User: The target is the growth inhibitor MazF, from Euryarchaeota.

Target sequence: MRRSRGDIWFVDLADARGHEQSGLRPAVVLAVSHGGMTIVVPLTTTPAAFSFPHTHGIERSSQNGLSSNSAALVFQIVALSQDRFVRKIGRCSVEDMEAIRVLLKDLLLLE

Starting nanobody, numbered sequentially: QVQLVESGGGLVQPGRSLRLSCAASGYNIEYGVAAWYRQAPGKQRELVASIFEDGGTRYADSVKGRFTISRDNGKNTVYLQMNSLKPEDTAVYYCNVAGGDYWGQGTQVTVSS

Predicted complex (target, then binder):
């Protein structure tokens, strides 16, 4: 299956280090690059994450396929190879994608 | 508050079978994704099998046809049935649930003659 901006996929983050998100978890696709690398923001349900700077709460819905309300950890944006994408579960809403975009602009000091 | 207890590992001869269990408390495994990972000495942890809310399953190529992931919602337990075991399957096996948020402590599987 092809990956598109706004997709939510389960991704395999087996070898995370430190405070990086690990395991088989959902992530929001932000960009698909030429050559198969895909930029994502991982999600977590850890309660403390909802309070961190540069996180955005996403409510579960039938459209996004999330089992639980989740926090998008914008500061953990990462590029992944296509072999890490396990299963598409839905699509992020326009509103949630815009919220993520705004946080990313702030984090990276973009105009 | 979430606890995951893996069990069922051990030392077995090649060609034999084992069934791993991951019993959860503090989290209902009916909701969300469960996965088994494994890590051999000196190697990176690798995804072995996953089971999704709708019952769909995925397997690493190295274990397809030999391993089966399942769950019993009544017992709040995820299983990995491992048949036709090979020395290459020797590893610590970990369960990973709640969309990646929780890991078990691991159970050792050793396949050796």
């Amino acid at each position: 299956m092809r990956r598109s901006r706004g997709d939510i996929w389960f991704v395999d983050l087996a070898d995370a280090r430190g405070h990086e998100q690990s395991g088989l978890r959902p992530a929001v696709v932000l960009a698909v690059s030429h050559g198969g690398m895909t930029i994502v923001v991982p999600l977590t349900t850890t309660p403390a994450a909802f309070s961190f700077p540069h996180t955005h709460g996403i409510e579960r819905s039938s459209q996004n396929g999330l089992s639980s309300n989740s926090a998008a950890l914008v500061f953990q944006i990462v590029a992944l190879s296509q072999d890490r994408f396990v299963r598409k579960i839905g699509r992020c809403s326009v509103e949630d994608m815009e919220a993520i975009r705004v946080l990313l602009k702030d984090l990276l000091l973009l105009e | 508050q979430v606890q995951l207890v893996e069990s069922g590992g051990g030392l077995v001869q090649p060609g034999r079978s084992l069934r791993l269990s991951c019993a959860a408390s503090g989290y209902n495994i009916e909701y969300g994704v469960a996965a088994w990972y494994r890590q051999a000495p000196g190697k990176q942890r690798e995804l072995v099998a996953s089971i999704f809310e709708d019952g769909g399953t995925r397997y690493a190529d190295s274990v397809k046809g030999r391993f089966t992931i399942s769950r019993d919602n009544g017992k709040n337990t995820v299983y990995l049935q491992m048949n036709s075991l090979k020395p290459e399957d020797t590893a610590v096996y970990y369960c990973n649930v709640a969309g990646g948020d929780y890991w078990g402590q691991g159970t050792q599987v050793t396949v050796s003659s």

Every structure and binding outcome here is computed rather than measured.

The first round makes E53D, G99R and G100L. The binder's Glu53 grazes the target's Ser67, Gly99 brushes Phe10 and Leu24 through Pro26, and Gly100 makes backbone hydrogen bonds to Leu24 and Arg25. Which way does affinity move?

Advisor: Sharply downward, by prediction, so the start remains the baseline. Arg99 takes over the backbone bond to the target's Leu24, but Asp53 and Leu100 make no steady contact, and the binder's Val33 and Ala35 leave Leu24. The CDR3 loop probably shifts.

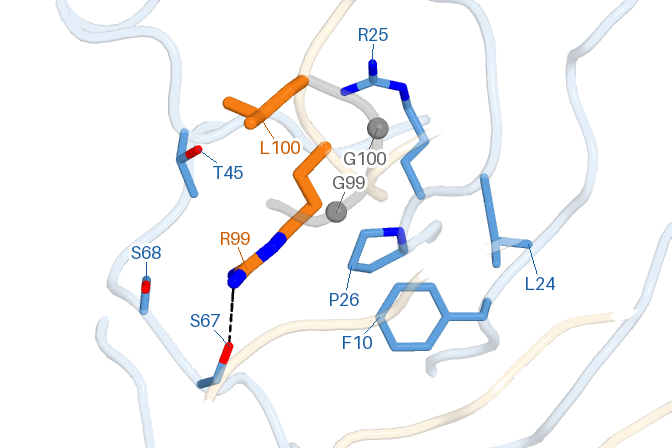
G99R and G100L near the target's Leu24, Arg25 and Pro26, with old side chains gray, new ones orange and target residues blue. Throughout, dashed lines are the polar contacts of just the one model drawn; the discussion ignores those that don't recur across predictions.

User: Would G32N, E53L and D54G be a step backward? Gly32 and Glu53 skim the target's Ser67, and Asp54 forms a salt bridge with its Arg87.

Advisor: Yes, predicted binding worsens greatly, and no reliable pose emerges. Losing the salt bridge may matter, but the substitutions cannot be separated.

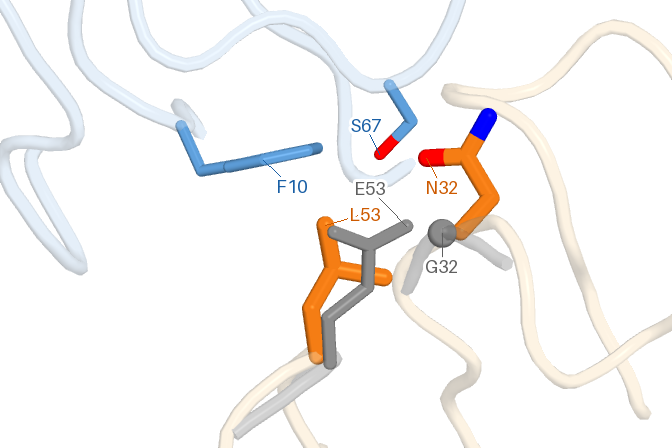
G32N and E53L overlaid on the earlier pose, near the target's Phe10 and Ser67.

User: Summarise the consequence of G32L, F52G and N96Q. Gly32 skims the target's Ser67, Phe52 rests against its Phe10, Val86 and Arg87, and Asn96 hydrogen-bonds to its Leu24 backbone.

Advisor: Greatly reduced predicted binding, with no dependable placement. Removing the ring at 52 plausibly strips out hydrophobic contact, though the other substitutions may contribute.

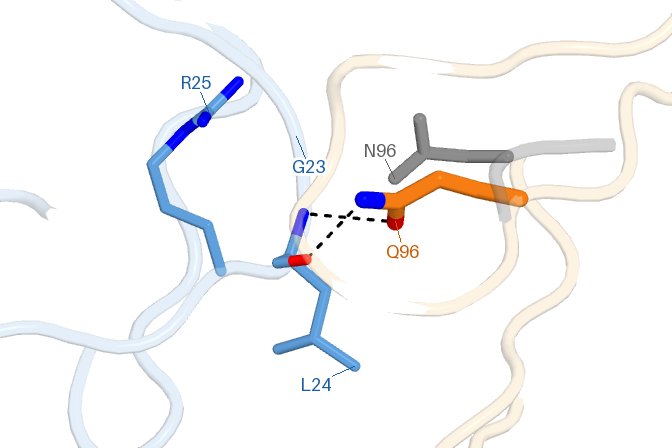
N96Q beside the target's Gly23, Leu24 and Arg25.

User: Does G56D with G100F gain or lose affinity? Gly56 just reaches the target's Arg87, and Gly100 bonds to its Leu24 and Arg25.

Advisor: It loses predicted affinity. Asp56 forms a salt bridge with Arg87, but Phe100 keeps only the Arg25 bond, and the binder's Asp101 lets go of the target's Thr45. Disturbing CDR3 seems to outweigh the new charge pair.

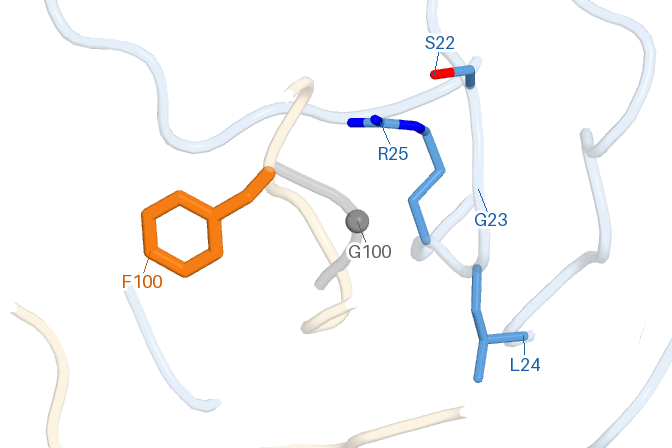
G100F beside the target's Ser22 through Arg25.

User: Where does affinity go with G32L, V33A and D101F? Gly32 lies by the target's Ser67, and Val33 touches its Phe10 and Leu24. Asp101 pairs with its Arg25 and hydrogen-bonds to Thr44 and Thr45.

Advisor: Downward, as modelled. Leu32 makes only glancing contact, Ala33 keeps just Phe10, and Phe101 leans on the target's Gln21 and Thr46. A ring cannot replace a carboxylate's polar bonds, which is the likeliest cost.

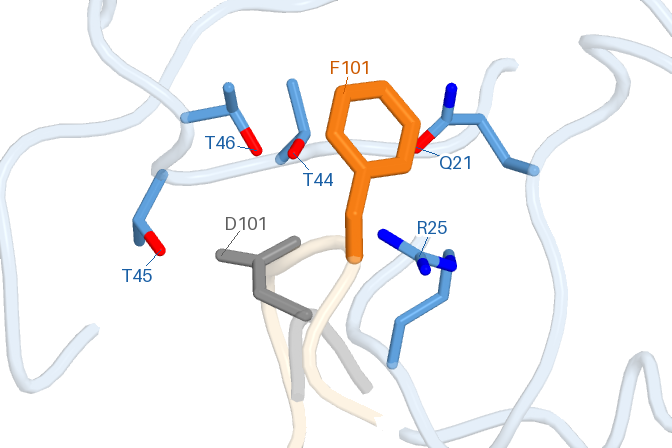
D101F among the target's Arg25, Thr44, Thr45 and Thr46.

User: Would G99N alone be a step backward? Gly99 only brushes the target's Phe10 and Leu24 through Pro26.

Advisor: No, a predicted step forward, and it becomes the baseline. Asn99 nestles against Phe10 and Pro26 and hydrogen-bonds to the target's Ser67, while the binder's Leu47 reaches Leu24. A compact amide apparently fills unused space without displacing the loop.

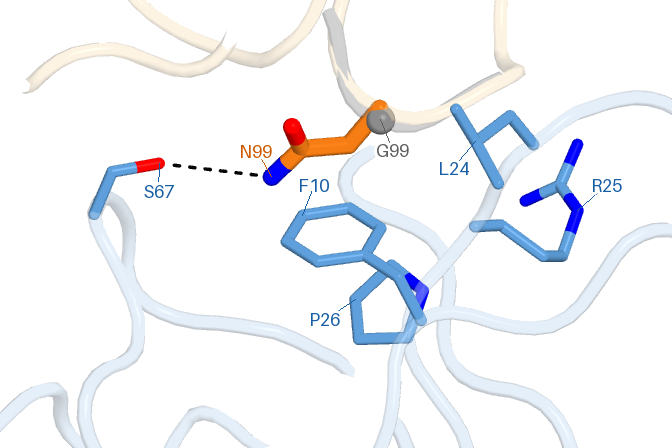
G99N near the target's Phe10, Pro26 and Ser67.

User: What do G32D, E53K and G100E do to binding? Gly32 grazes the target's Ser67, Glu53 now hydrogen-bonds to it, and Gly100 holds the target's Leu24 and Arg25.

Advisor: They greatly reduce it, by prediction. Asp32 and Lys53 scarcely meet Ser67, and Glu100 trades its backbone bonds for a hydrogen bond to the target's Thr45. The binder's Val33, Ala35 and Leu47 all leave Leu24, suggesting a shifted fit.

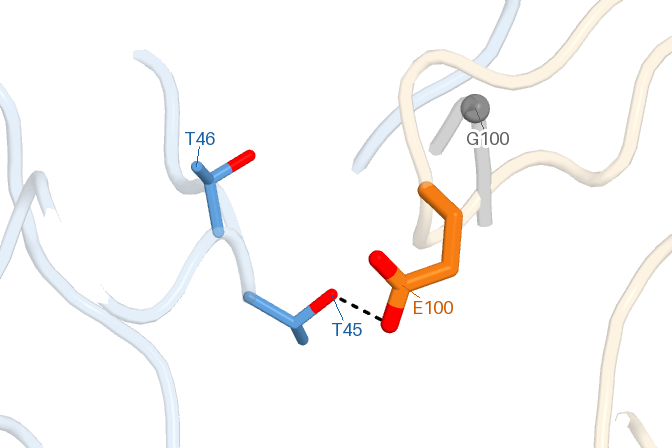
G100E near the target's Thr45 and Thr46, with the old binder overlaid on the new pose.

User: Does G100M alone gain or lose affinity? It replaces the glycine bonded to the target's Leu24 and Arg25.

Advisor: It loses a great deal of predicted affinity. Met100 only skims the target's Arg25 and Thr45, while the binder's Asn99 takes over the Leu24 backbone bond and leaves Phe10. This isolates position 100. Glycine probably permits a close approach or backbone shape that side chains hinder.

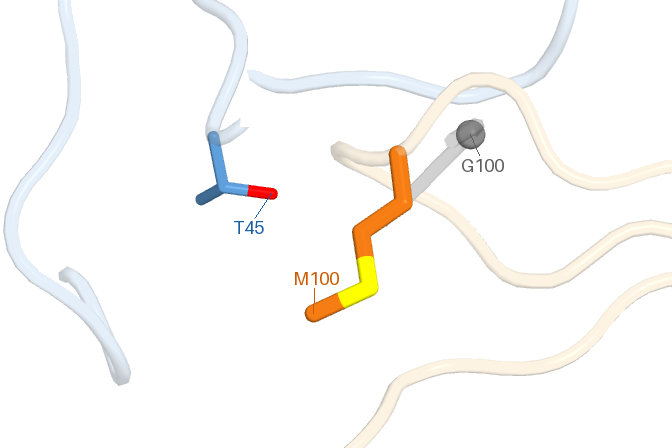
G100M near the target's Thr45, with the old binder overlaid on the new pose.

User: Which direction does affinity take with F52G, R58Y and G100L? Phe52 contacts the target's Phe10 and Arg87, Arg58 touches Val86 and hydrogen-bonds to its backbone, and Gly100 holds Leu24 and Arg25.

Advisor: Steeply downward in the prediction, with no trustworthy pose. Losing the ring at 52 and the glycine at 100 are both plausible causes.

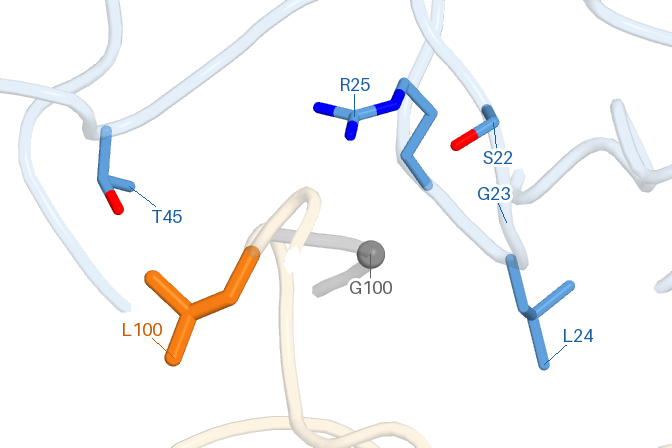
G100L overlaid on the earlier pose, near the target's Leu24, Arg25 and Thr45.

User: Would N96D, G100N and D101Q set the binder back? Asn96 bonds to the target's Leu24, Gly100 to Leu24 and Arg25, and Asp101 to Arg25, Thr44 and Thr45.

Advisor: Yes, expected binding is far worse. Asp96 keeps the Leu24 bond and pairs with Arg25, but Asn100 retains only Arg25, and Gln101 bonds to the target's Gln21 instead. The binder's Asn99 also leaves Phe10 and Pro26. A relocated salt bridge apparently cannot replace the original network.

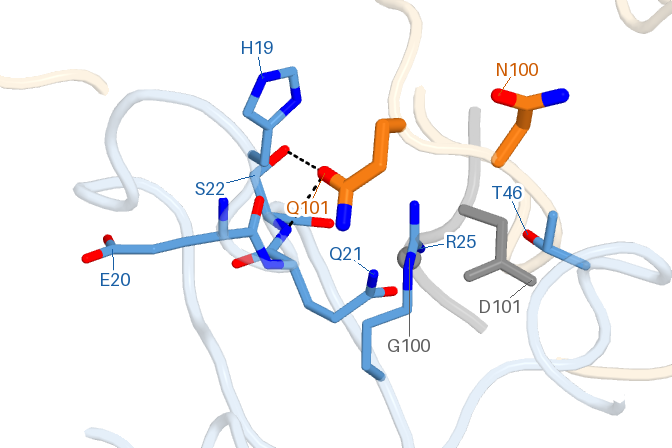
D101Q and G100N near the target's Gln21 and Arg25, with the old binder overlaid on the new pose.

User: Summarise the effect of R58Y alone. Arg58 lies against the target's Val86 and hydrogen-bonds to its backbone.

Advisor: Essentially unaltered predicted binding, so the G99N baseline stays. Tyr58 keeps the Val86 contact without the hydrogen bond, suggesting that this bond is dispensable.

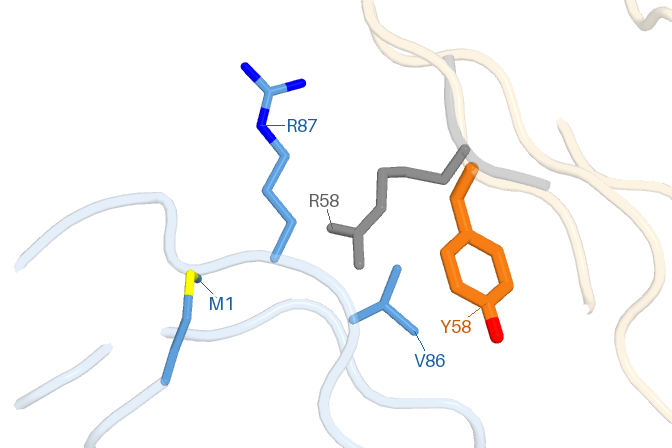
R58Y beside the target's Val86 and Arg87.

User: Do V33L, R58W and N99M gain or lose affinity? Val33 touches the target's Phe10 and Leu24, Arg58 its Val86, and Asn99 its Phe10, Pro26 and Ser67.

Advisor: They lose heavily, as computed. Leu33 and Trp58 keep the same partners. Met99 touches Pro26 and the target's Thr45, and its backbone bonds to Arg25, but it gives up Phe10 and Ser67. That loss or the added bulk may be responsible.

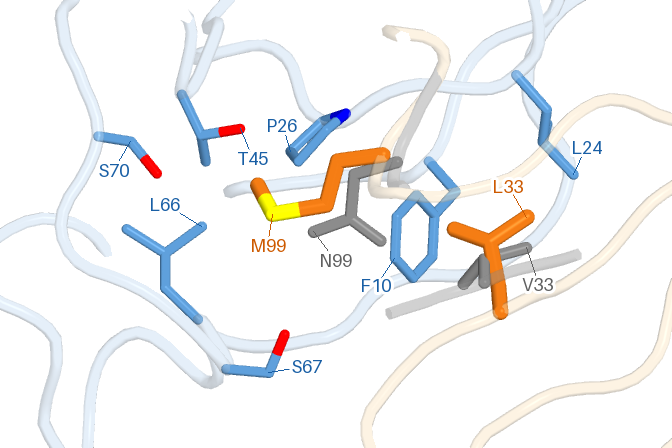
N99M and V33L near the target's Phe10, Leu24, Pro26 and Thr45.

User: Which way does affinity move with Y31D, V33A and A98G? Tyr31 and Ala98 have no lasting target contact, and Val33 meets the target's Phe10 and Leu24.

Advisor: Upward, by prediction, making this the baseline. Asp31's backbone bonds to the target's Ser67, Ala33 keeps Phe10, and Gly98 grazes Thr45. The binder's Phe52 gains Leu24 as Leu47 loses it. Smaller residues may let the loops settle closer, though none earns individual credit.

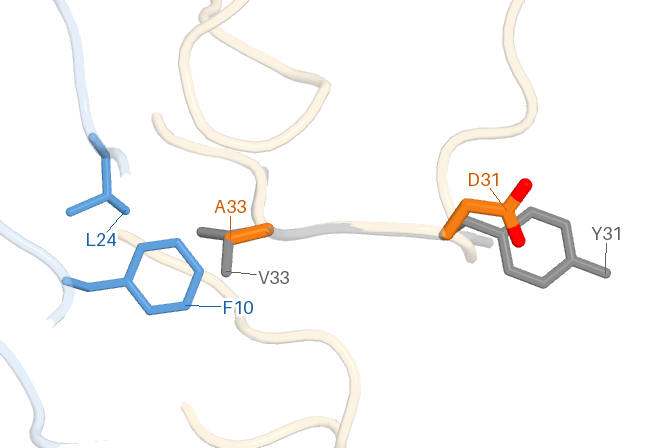
V33A and Y31D, with the target's Phe10 and Leu24.

User: Would S50K be a step backward? Ser50, in CDR2, lightly touches the target's Leu24 and Val86.

Advisor: Yes, a large predicted one, with no credible pose. A long, charged lysine probably cannot fit beside these hydrophobic residues. Light contact need not mean spare room.

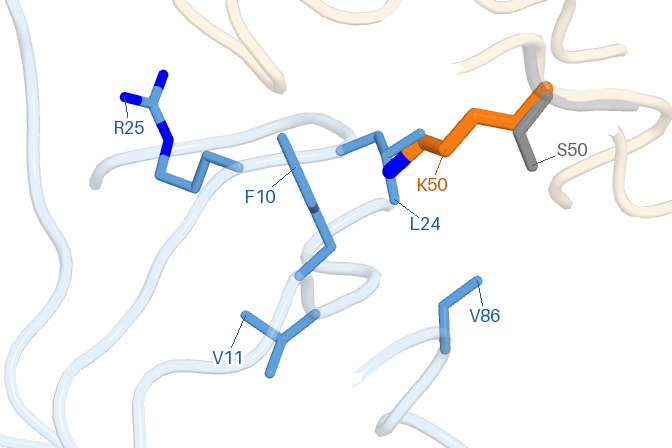
S50K overlaid on the earlier pose, near the target's Phe10, Leu24 and Val86.

User: What is the consequence of G32N, E53H and N99R? Gly32 skims the target's Ser67, Glu53 rests on it, and Asn99 bonds to it while touching Phe10 and Pro26.

Advisor: Reduced predicted binding. Asn32 bonds to Ser67, and Arg99 keeps the asparagine's partners and adds the target's Ser68. However, His53 makes no steady contact, and the binder's Asp31 loses its Ser67 bond. The contacts do not clearly explain the decline.

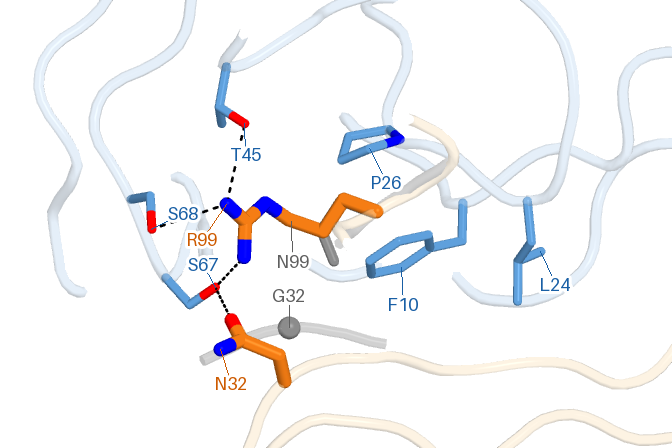
N99R and G32N near the target's Phe10, Pro26, Ser67 and Ser68.

User: Does E53T with R58L gain or lose affinity? Glu53 lies against the target's Ser67, and Arg58 touches its Val86 and bonds to that residue's backbone.

Advisor: It gains predicted affinity and becomes the baseline. Thr53 keeps Ser67, and Leu58 keeps Val86 without the hydrogen bond. Leucine may suit the nonpolar valine and remove positive charge near the target's Arg87, but tyrosine also removed that charge without benefit, and Thr53 could equally be responsible.

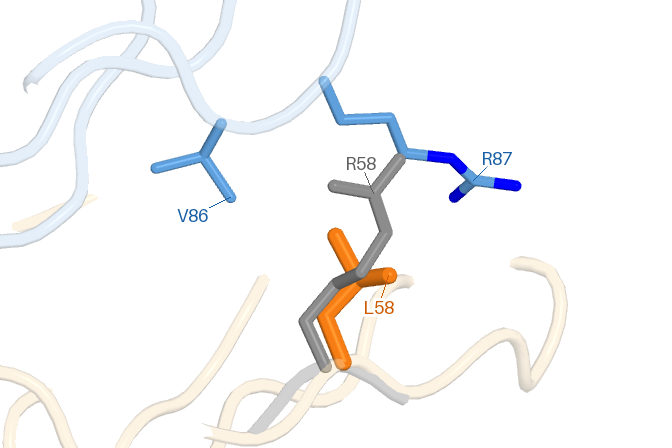
R58L beside the target's Val86 and Arg87.

User: Where does affinity go with N99Y? Asn99 sits against the target's Phe10 and Pro26 and bonds to its Ser67.

Advisor: Downward, as modelled. Tyr99 keeps those partners and adds the target's Arg25, Thr45 and Leu66, so the contacts alone do not explain the loss. The bulky ring may strain the loop.

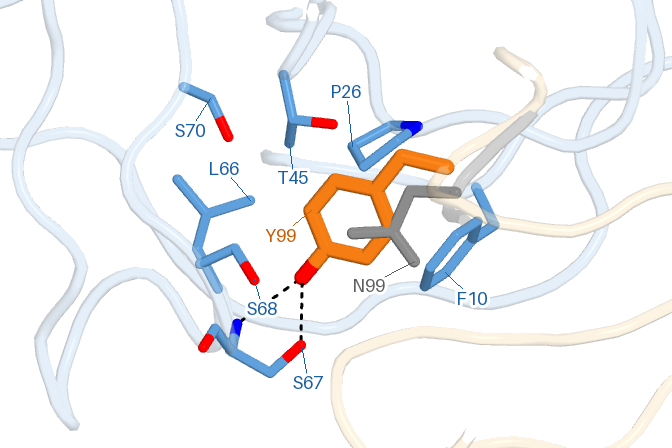
N99Y among the target's Phe10, Pro26, Thr45, Leu66 and Ser67.

User: Which design is best overall, and what does this target want?

Advisor: The best carries Y31D, V33A, E53T, R58L, A98G and G99N. It is predicted to bind far better than the start, with a confidently modelled interface.

Final sequence: QVQLVESGGGLVQPGRSLRLSCAASGYNIEDGAAAWYRQAPGKQRELVASIFTDGGTLYADSVKGRFTISRDNGKNTVYLQMNSLKPEDTAVYYCNVGNGDYWGQGTQVTVSS

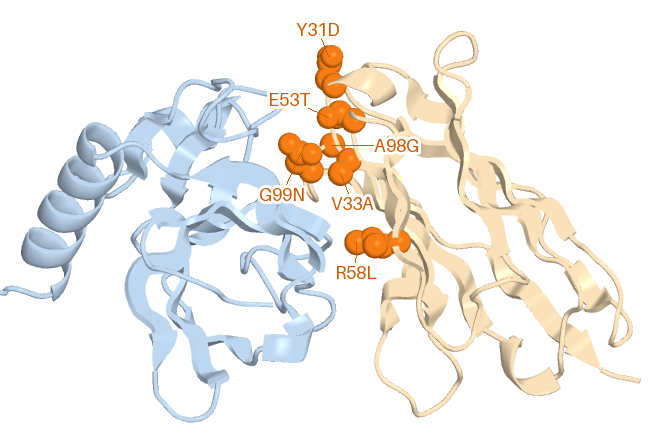
The final complex, with the target pale blue, the binder pale orange and side chains differing from the start as orange spheres.

The predictions favor a CDR3 that hugs the target's Leu24 and Arg25. That means glycine at binder position 100 for backbone bonding, aspartate at 101 for Arg25, Thr44 and Thr45, and a compact asparagine at 99 for Phe10, Pro26 and Ser67. Asn96 also bonds to Leu24, as does the framework's Tyr37, which reaches the target's Asp12 too. Trp103 engages its Ser22 and Gly23. Neither framework residue was varied.

In CDR2, they favor keeping the Phe52 ring against the target's Phe10 and Leu24, and Asp54 paired with its Arg87, though both were changed only in combinations. Position 58 tolerates leucine or tyrosine against the target's Val86. The modestly sized Asp31, Ala33, Thr53 and Gly98 are supported only alongside other substitutions.

They disfavor every side chain tried at 100, lysine at 50, bulk at 99 and, less directly, losing the carboxylate at 101. Extra contacts alone do not ensure better predicted binding.